A nanobody at this site on the YbjN domain-containing protein from Desulfovibrionaceae faces a mixed surface. Positively charged side chains with long, greasy stems lie among hydrophobic residues and exposed backbone groups. The chemical problem is to cover the nonpolar parts without leaving charges or hydrogen-bonding groups buried and unpartnered.

Target sequence: MTIEQIFQLLQAEGYLPRLDDDGDIVFKAQGRHVFASAQEDDPDFMRFFLDLYIDAGETSKAALLQAANHAQRKLKCVKSMLLRSDEDGFLIRLSVELFTDMATLSRCATRCIDILCTATHSVQKSITNDEQD

Starting nanobody (VHH): QVQLVESGGGSVQPGGSLRLSCVVSGYTGDDFMFGWFRQVPGKGLEWVSGIDGNTGSTYYADSVKGRFTISQDNAKNTVYLQMNSLKPEDTAMYYCAADDFDDTDYEGPNYWGKGTQVTVSS

Modelled complex:
Amino acid sequence: MTIEQIFQLLQAEGYLPRLDDDGDIVFKAQGRHVFASAQEDDPDFMRFFLDLYIDAGETSKAALLQAANHAQRKLKCVKSMLLRSDEDGFLIRLSVELFTDMATLSRCATRCIDILCTATHSVQKSITNDEQD
Amino acid sequence: QVQLVESGGGSVQPGGSLRLSCVVSGYTGDDFMFGWFRQVPGKGLEWVSGIDGNTGSTYYADSVKGRFTISQDNAKNTVYLQMNSLKPEDTAMYYCAADDFDDTDYEGPNYWGKGTQVTVSS
Repeated sequence: MTIEQIFQLLQAEGYLPRLDDDGDIVFKAQGRHVFASAQEDDPDFMRFFLDLYIDAGETSKAALLQAANHAQRKLKCVKSMLLRSDEDGFLIRLSVELFTDMATLSRCATRCIDILCTATHSVQKSITNDEQD
Repeated sequence: QVQLVESGGGSVQPGGSLRLSCVVSGYTGDDFMFGWFRQVPGKGLEWVSGIDGNTGSTYYADSVKGRFTISQDNAKNTVYLQMNSLKPEDTAMYYCAADDFDDTDYEGPNYWGKGTQVTVSS
């Protein structure tokens, strides 16, 4: 799959994608900006992802990583990465990564986006209060 | 209060050209994408082309690549669609649309024009 094929698939699904400065797809879904990328040397691979910045006053590193682990255990294909951790806060990337083709992606893209947004909500909810699921 | 007014539609023979204009007023945001959609009576809307109002990056549906060119003139607050090599299947009502990318409550365009008719007939 190429970035152009994924772009056209998202348009056919009713999204309004654009390309960012890095050449990744960005679009609006479920109250968020969601990104999509392909890998030039692996045409079977693609991902949907987004980044969360969380202020250090809102959570601890341990609580954030526990919330991210919970989301990954609960939902298919979710990957989380803590990209930055410092005194001011945390940058965490959530992604749905898959090996797929255009036919399969056409059938499941909306579900993948739903999974990513659900994972994101789960993490944000877990860190804004003491509730554990 | 974003308002979009299309013009430039009309009748043309196959292989002909038309240029659609969309005058945009009330635009106050920094991150708008503008686009053209079309609709044949009794069918759904089809996205045709888009332009990032900030970067100038352009996007096209496969069915119009190489034949249509979207552009903007910021001094006139106008978005254009140059349509060349027109085919009978391009016959539709054409709508200009504006999408406020920062308003994530909407997955699609926030604002729409009333449309302009394009007819390609032999």

All structures and outcomes here come from computed predictions of the interface, and no affinity is measured. Numbering runs sequentially along each chain and follows no antibody scheme.

In the starting model, binder D31, M33 and D52 gather around target R18. The binder's CDR3 loop lies along target residues 26 to 33 and reaches target L16, while binder W47, Y59 and D62 meet a target helix. Each variant is built on the template, the best design so far, and compared with it.

## Variant 1: D99N and G108D

D99N with G108D, both in CDR3, ranks far worse. In the template, binder D99 rests against target L16 and forms a salt bridge with target K28, while binder G108 only grazes those residues. The variant cannot be placed reliably on the target. Losing the charge pair may be responsible, as may replacing a flexible glycine with a charged side chain.

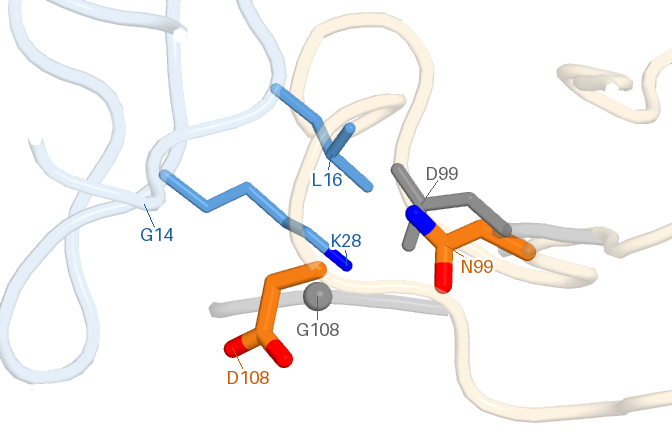
D99N and G108D, overlaid on the template's pose near target G14, L16 and K28, with old side chains in gray, new ones in orange and target residues in blue. Throughout, dashed lines are the polar contacts of just the one model drawn; some don't hold up in repeat predictions, and the text doesn't count them.

## Variant 2: Y59E and F101V

Predicted binding is weaker with Y59E in CDR2 and F101V in CDR3. Binder Y59 originally leans on target F7, and binder F101 contacts target R18, V26, F27, K28 and H33. The variant's pose is uncertain, but valine is probably too short to span that patch, and glutamate is a poor partner for a phenyl ring.

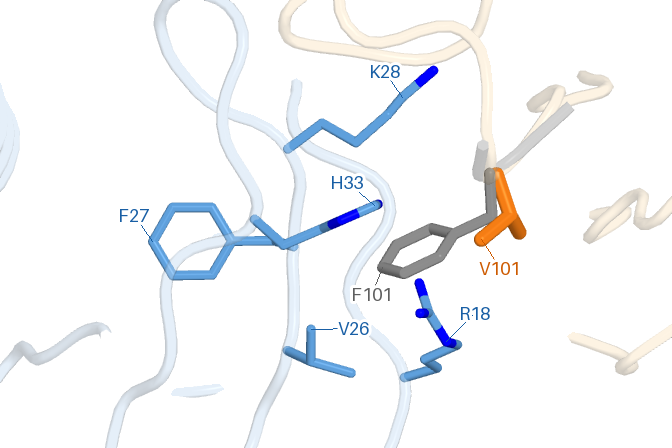
F101V beside target R18, V26, F27, K28 and H33.

## Variant 3: Y59V and F101N

Y59V with F101N is predicted to impair binding severely. The same two binder rings are removed, and no dependable pose emerges. Asparagine would put a small polar amide against target V26 and F27, which could cost more than valine does there, although the different change at binder position 59 clouds the comparison.

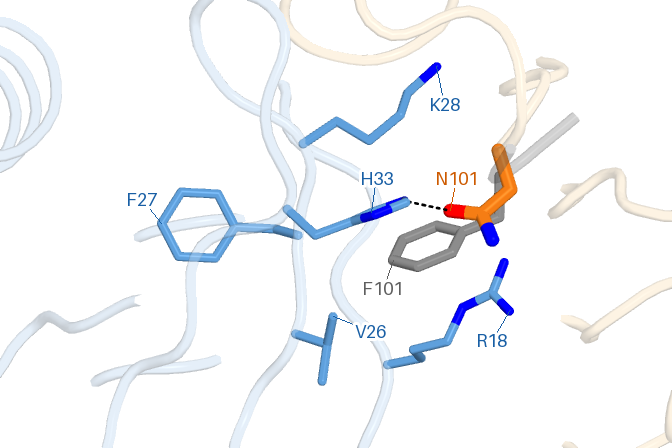
F101N beside target R18, V26, F27, K28 and H33.

## Variant 4: Y59I and Y106H

Combining Y59I with Y106H ranks worse. In the template, binder Y59 meets target F7, and binder Y106 in CDR3 has a backbone hydrogen bond with target K28. Isoleucine keeps hydrophobic character, and histidine could in principle keep the bond. With the variant's placement unresolved, the contacts do not show which change is costly.

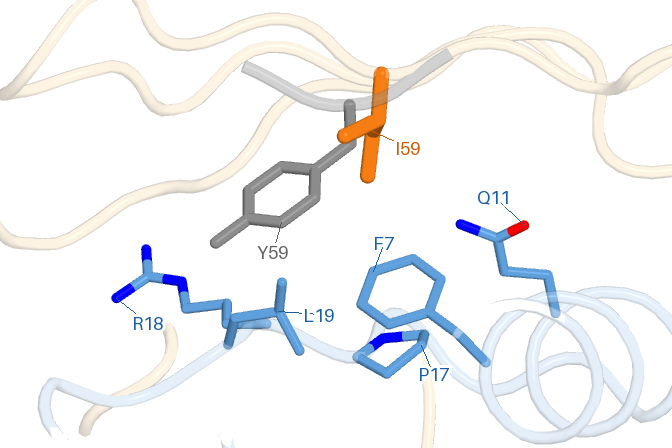
Y59I near target F7, Q11, P17, R18 and L19.

## Variant 5: Y106P and E107D

Y106P and E107D together are predicted to be highly damaging. Before the change, binder Y106 makes its backbone bond with target K28, while binder E107 touches target A29 and hydrogen bonds to the backbone of target Q30. No trustworthy pose follows. Proline lacks an amide hydrogen and restricts the loop, and aspartate has less reach than glutamate, so either could disturb this stretch of CDR3.

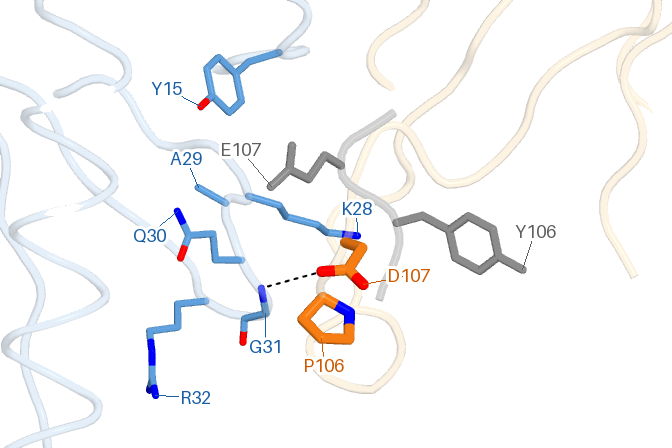
Y106P and E107D near target Y15 and the stretch from K28 to R32.

## Variant 6: D102E

D102E is predicted to be tolerated, ranking about level with the template. Binder D102 in CDR3 has no persistent target partner, and the longer glutamate only brushes target H33. Keeping the charge at a peripheral position apparently alters little, and the change is not carried forward.

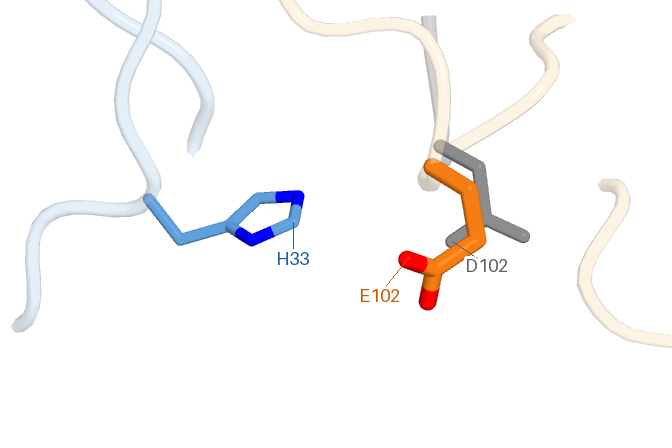
D102E near target H33.

## Variant 7: Y59L

On its own, Y59L is predicted to diminish binding. The binder loses the ring that lies against target F7, and its position becomes uncertain. This single change suggests that hydrophobicity alone is insufficient here: the flat shape, reach or hydroxyl of tyrosine may suit the target helix.

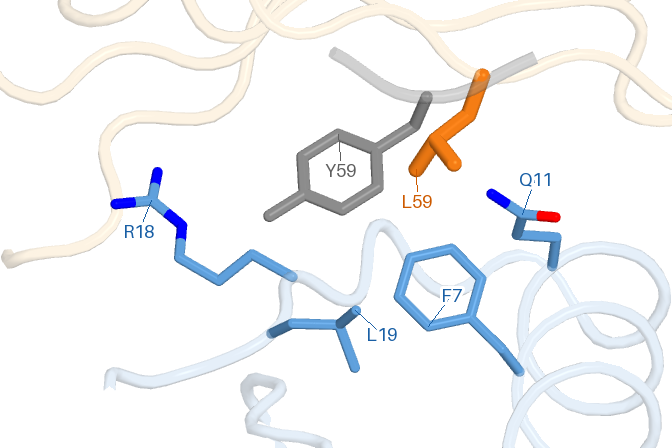
Y59L near target F7, Q11, R18 and L19.

## Variant 8: M33W and F101E

M33W in CDR1, paired with F101E, ranks worse. Both original binder residues lie against target R18, and the variant gives no reliable contacts to compare. Glutamate might seem suited to target R18 and K28, but it offers little cover for their stems or for target V26. Tryptophan may also crowd the arginine.

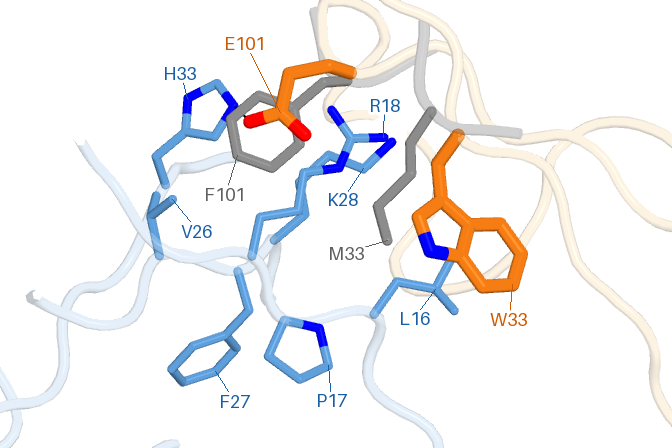
M33W and F101E near target L16, R18, V26, F27, K28 and H33.

## Variant 9: D99L

With D99L alone, predicted binding is weaker. Leucine could plausibly keep the contact that binder D99 makes with target L16, but it cannot form the salt bridge with target K28. The pose is too uncertain to confirm this, though the result suggests that the carboxylate matters. The starting design remains the template.

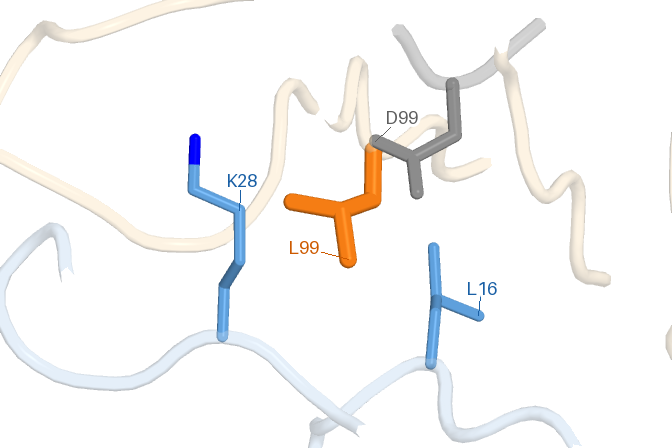
D99L beside target L16 and K28.

## Variant 10: M33V and T104D

M33V with T104D ranks far better and becomes the template. Binder V33 keeps methionine's contact with target R18 and adds target L16. In CDR3, binder T104 lies against target K28, G31, R32 and H33 and bonds to the G31 backbone, whereas its replacement, D104, has no lasting contact.

The pose shifts, bringing binder framework residue F37 onto target G14 and binder Y59 onto target Q11. Binder D62 loses its hydrogen bond to target Q8, and binder F101 loses its contact with target K28 and its backbone bond with target H33. A compact valine and a released loop may let the binder settle more favorably, but neither change can be credited separately.

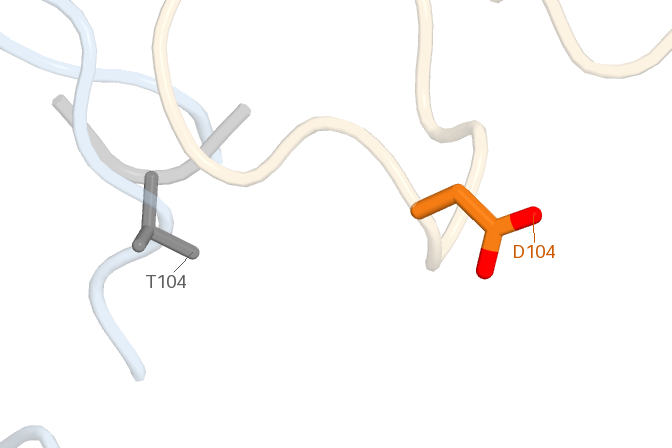
T104D, with the earlier binder overlaid on the variant's pose and no target residue near enough to draw.

## Variant 11: D102E and N110R

Predicted binding is much weaker with D102E and N110R, both in CDR3. Binder position 102, previously unengaged, gains a backbone hydrogen bond with target K28, which binder R110 only skims, as N110 does. Binder D100 gains a salt bridge with that lysine, and binder D31 and F101 gain backbone bonds with target R18 and H33, respectively. These added contacts do not explain the decline, and the template stays.

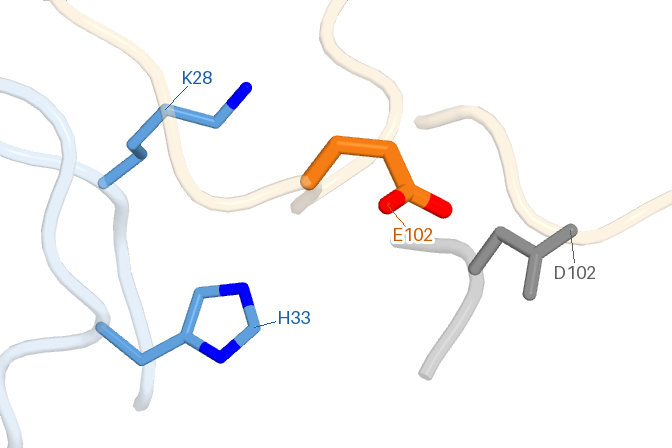
D102E near target K28 and H33, with the earlier binder overlaid on the variant's pose.

## Variant 12: Y106E and N110R

Y106E with N110R is predicted to improve binding, and both changes enter the template. Binder position 106 is by now marginal, only grazing target G31 and R32 as either residue. Binder R110 trades asparagine's faint contact with target K28 for a hydrogen bond to the backbone of target G14 and contact with target L16. Binder F101 also regains target K28.

Arginine's long stem and hydrogen-donating tip plausibly suit this target loop. However, N110R makes neither new contact in variant 11, so any benefit seems to depend on the accompanying change.

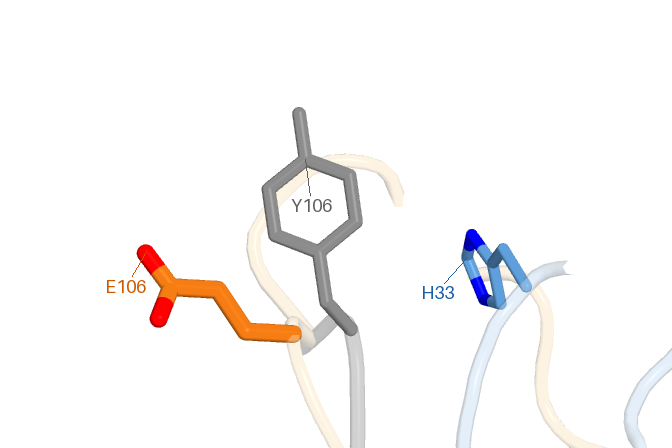
Y106E near target H33.

## Variant 13: Y59F and F101R

Y59F with F101R ranks far worse. In the template, binder Y59 contacts target F7 and Q11, and binder F101 covers the patch that includes target R18 and K28. The variant has no convincing pose. Arginine could be repelled by those positive charges, although the missing tyrosine hydroxyl may contribute too.

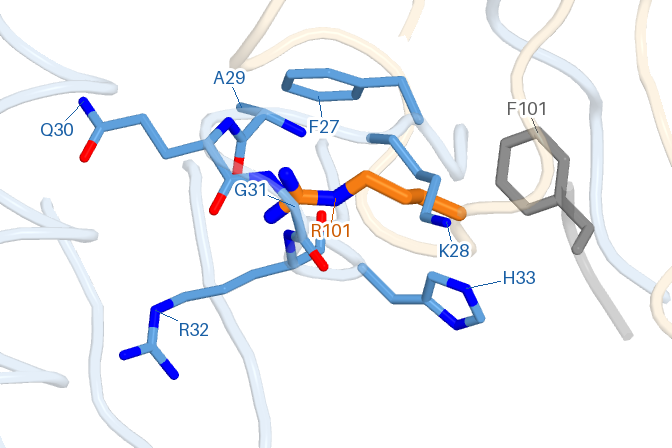
F101R overlaid on the template's pose, beside target F27 through H33.

## Variant 14: D31W and N54W

D31W in CDR1 and N54W in CDR2 are together predicted to diminish binding sharply. Binder D31 forms a salt bridge with target R18, and binder N54 sits at the fringe of that arginine. Where the tryptophans would lie is unclear, but the likely cost is a lost charge partner, crowding, or both.

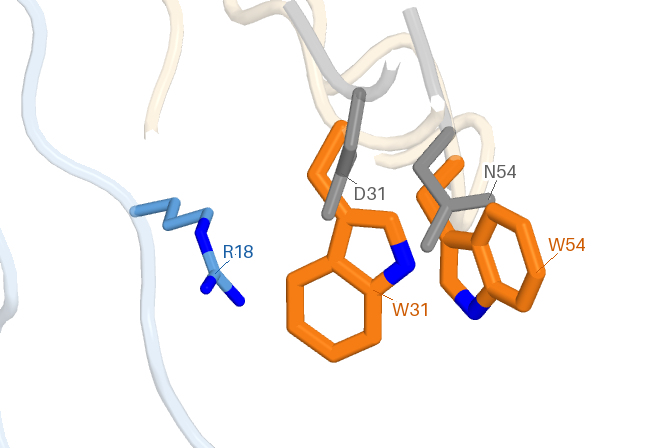
D31W and N54W around target R18.

## Variant 15: F101W and E106W

F101W plus E106W ranks far worse. Binder F101 fits against the target strands, binder E106 lightly meets target G31 and R32, and the variant cannot be positioned with confidence. Tryptophan stays aromatic at 101 but may be too large. Exchanging an acid for a bulky ring at 106 is another possible cause.

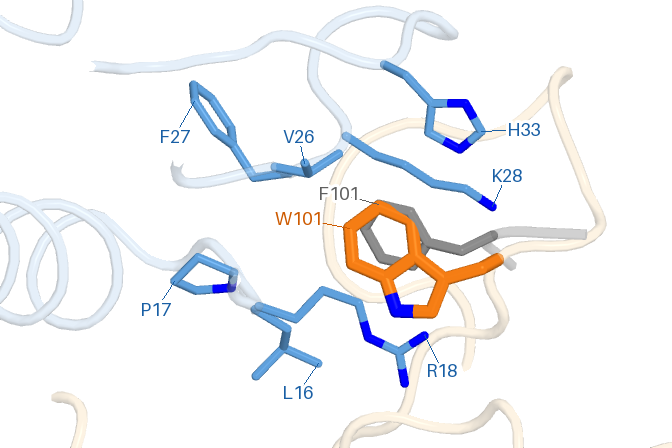
F101W near target L16, R18, V26, F27, K28 and H33.

## Variant 16: P109T

P109T is predicted to boost binding and is carried forward. In the current template, binder P109 in CDR3 has no stable target contact, and threonine makes only a glancing one with target K28. Elsewhere, binder F101 recovers its backbone hydrogen bond with target H33. The effect may therefore be indirect, with the removal of proline letting the loop adjust.

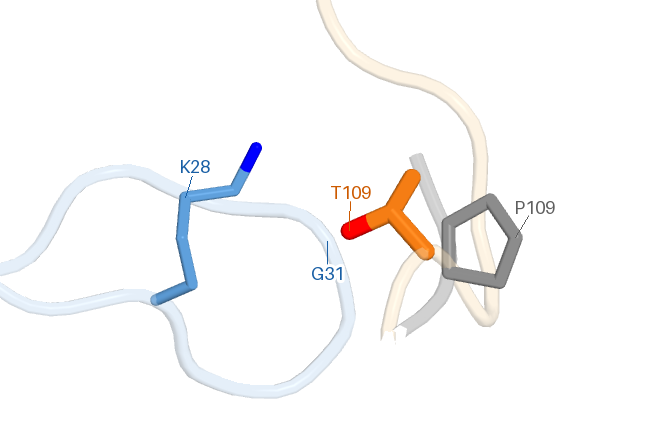
P109T near target K28 and G31.

## Variant 17: Y59I and D103Q

Y59I with D103Q ranks worse, leaving the template unchanged. Binder I59 retains tyrosine's contacts with target F7 and Q11. In CDR3, binder Q103 makes a backbone hydrogen bond with target K28, where D103 only brushes target K28 and H33. The contacts do not account for the loss, though it agrees with the other variants that replace Y59.

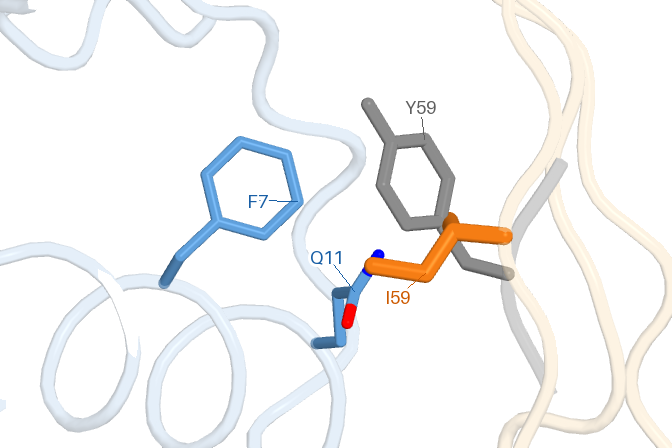
Y59I beside target F7 and Q11.

## What the predictions favor

The best design overall is variant 16, which carries M33V, T104D, Y106E, P109T and N110R. It ranks far better than the starting design, and its interface is predicted with confidence.

Final sequence: QVQLVESGGGSVQPGGSLRLSCVVSGYTGDDFVFGWFRQVPGKGLEWVSGIDGNTGSTYYADSVKGRFTISQDNAKNTVYLQMNSLKPEDTAMYYCAADDFDDDDEEGTRYWGKGTQVTVSS

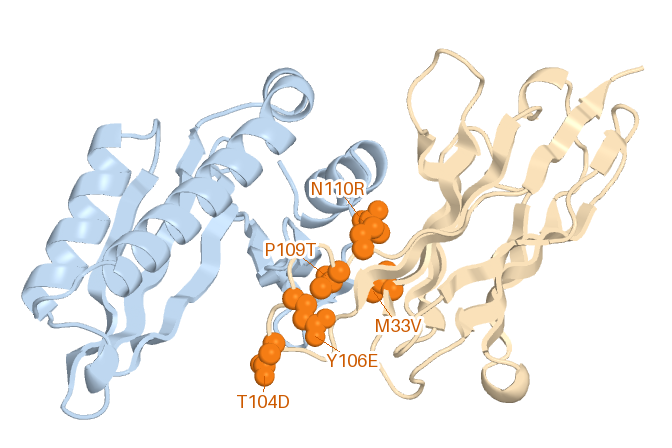
The whole final complex, with the target in pale blue, the binder in pale orange and side chains that differ from the start as orange spheres.

The predictions favor acidic binder residues near the target's positive charges: D31 and D52 pair with target R18, and D99 lies against target L16 and K28. They favor phenylalanine at binder position 101, across target R18, V26, F27 and K28, and tyrosine at binder position 59, against target F7 and Q11, with binder W47 alongside. Every variant replacing Y59 or F101 ranks worse, although F101 is never changed alone.

Around target L16, the favored binder offers a small hydrophobic V33, an aromatic F37 and a long R110 that also bonds to the backbone of target G14. Backbone bonds from binder D100 and F101 to target K28 and H33 hold CDR3 in the model, with threonine preferred over proline at binder position 109. Acids are accommodated at the peripheral binder positions 104 and 106.

The predictions argue against removing the binder's acid at 99 or its tyrosine at 59. On the less direct evidence of paired changes, they also disfavor tryptophans around target R18, proline at binder position 106, and smaller, charged or bulkier replacements for binder F101. Extra contacts alone do not ensure stronger predicted binding, so each change needs judging within the whole pose.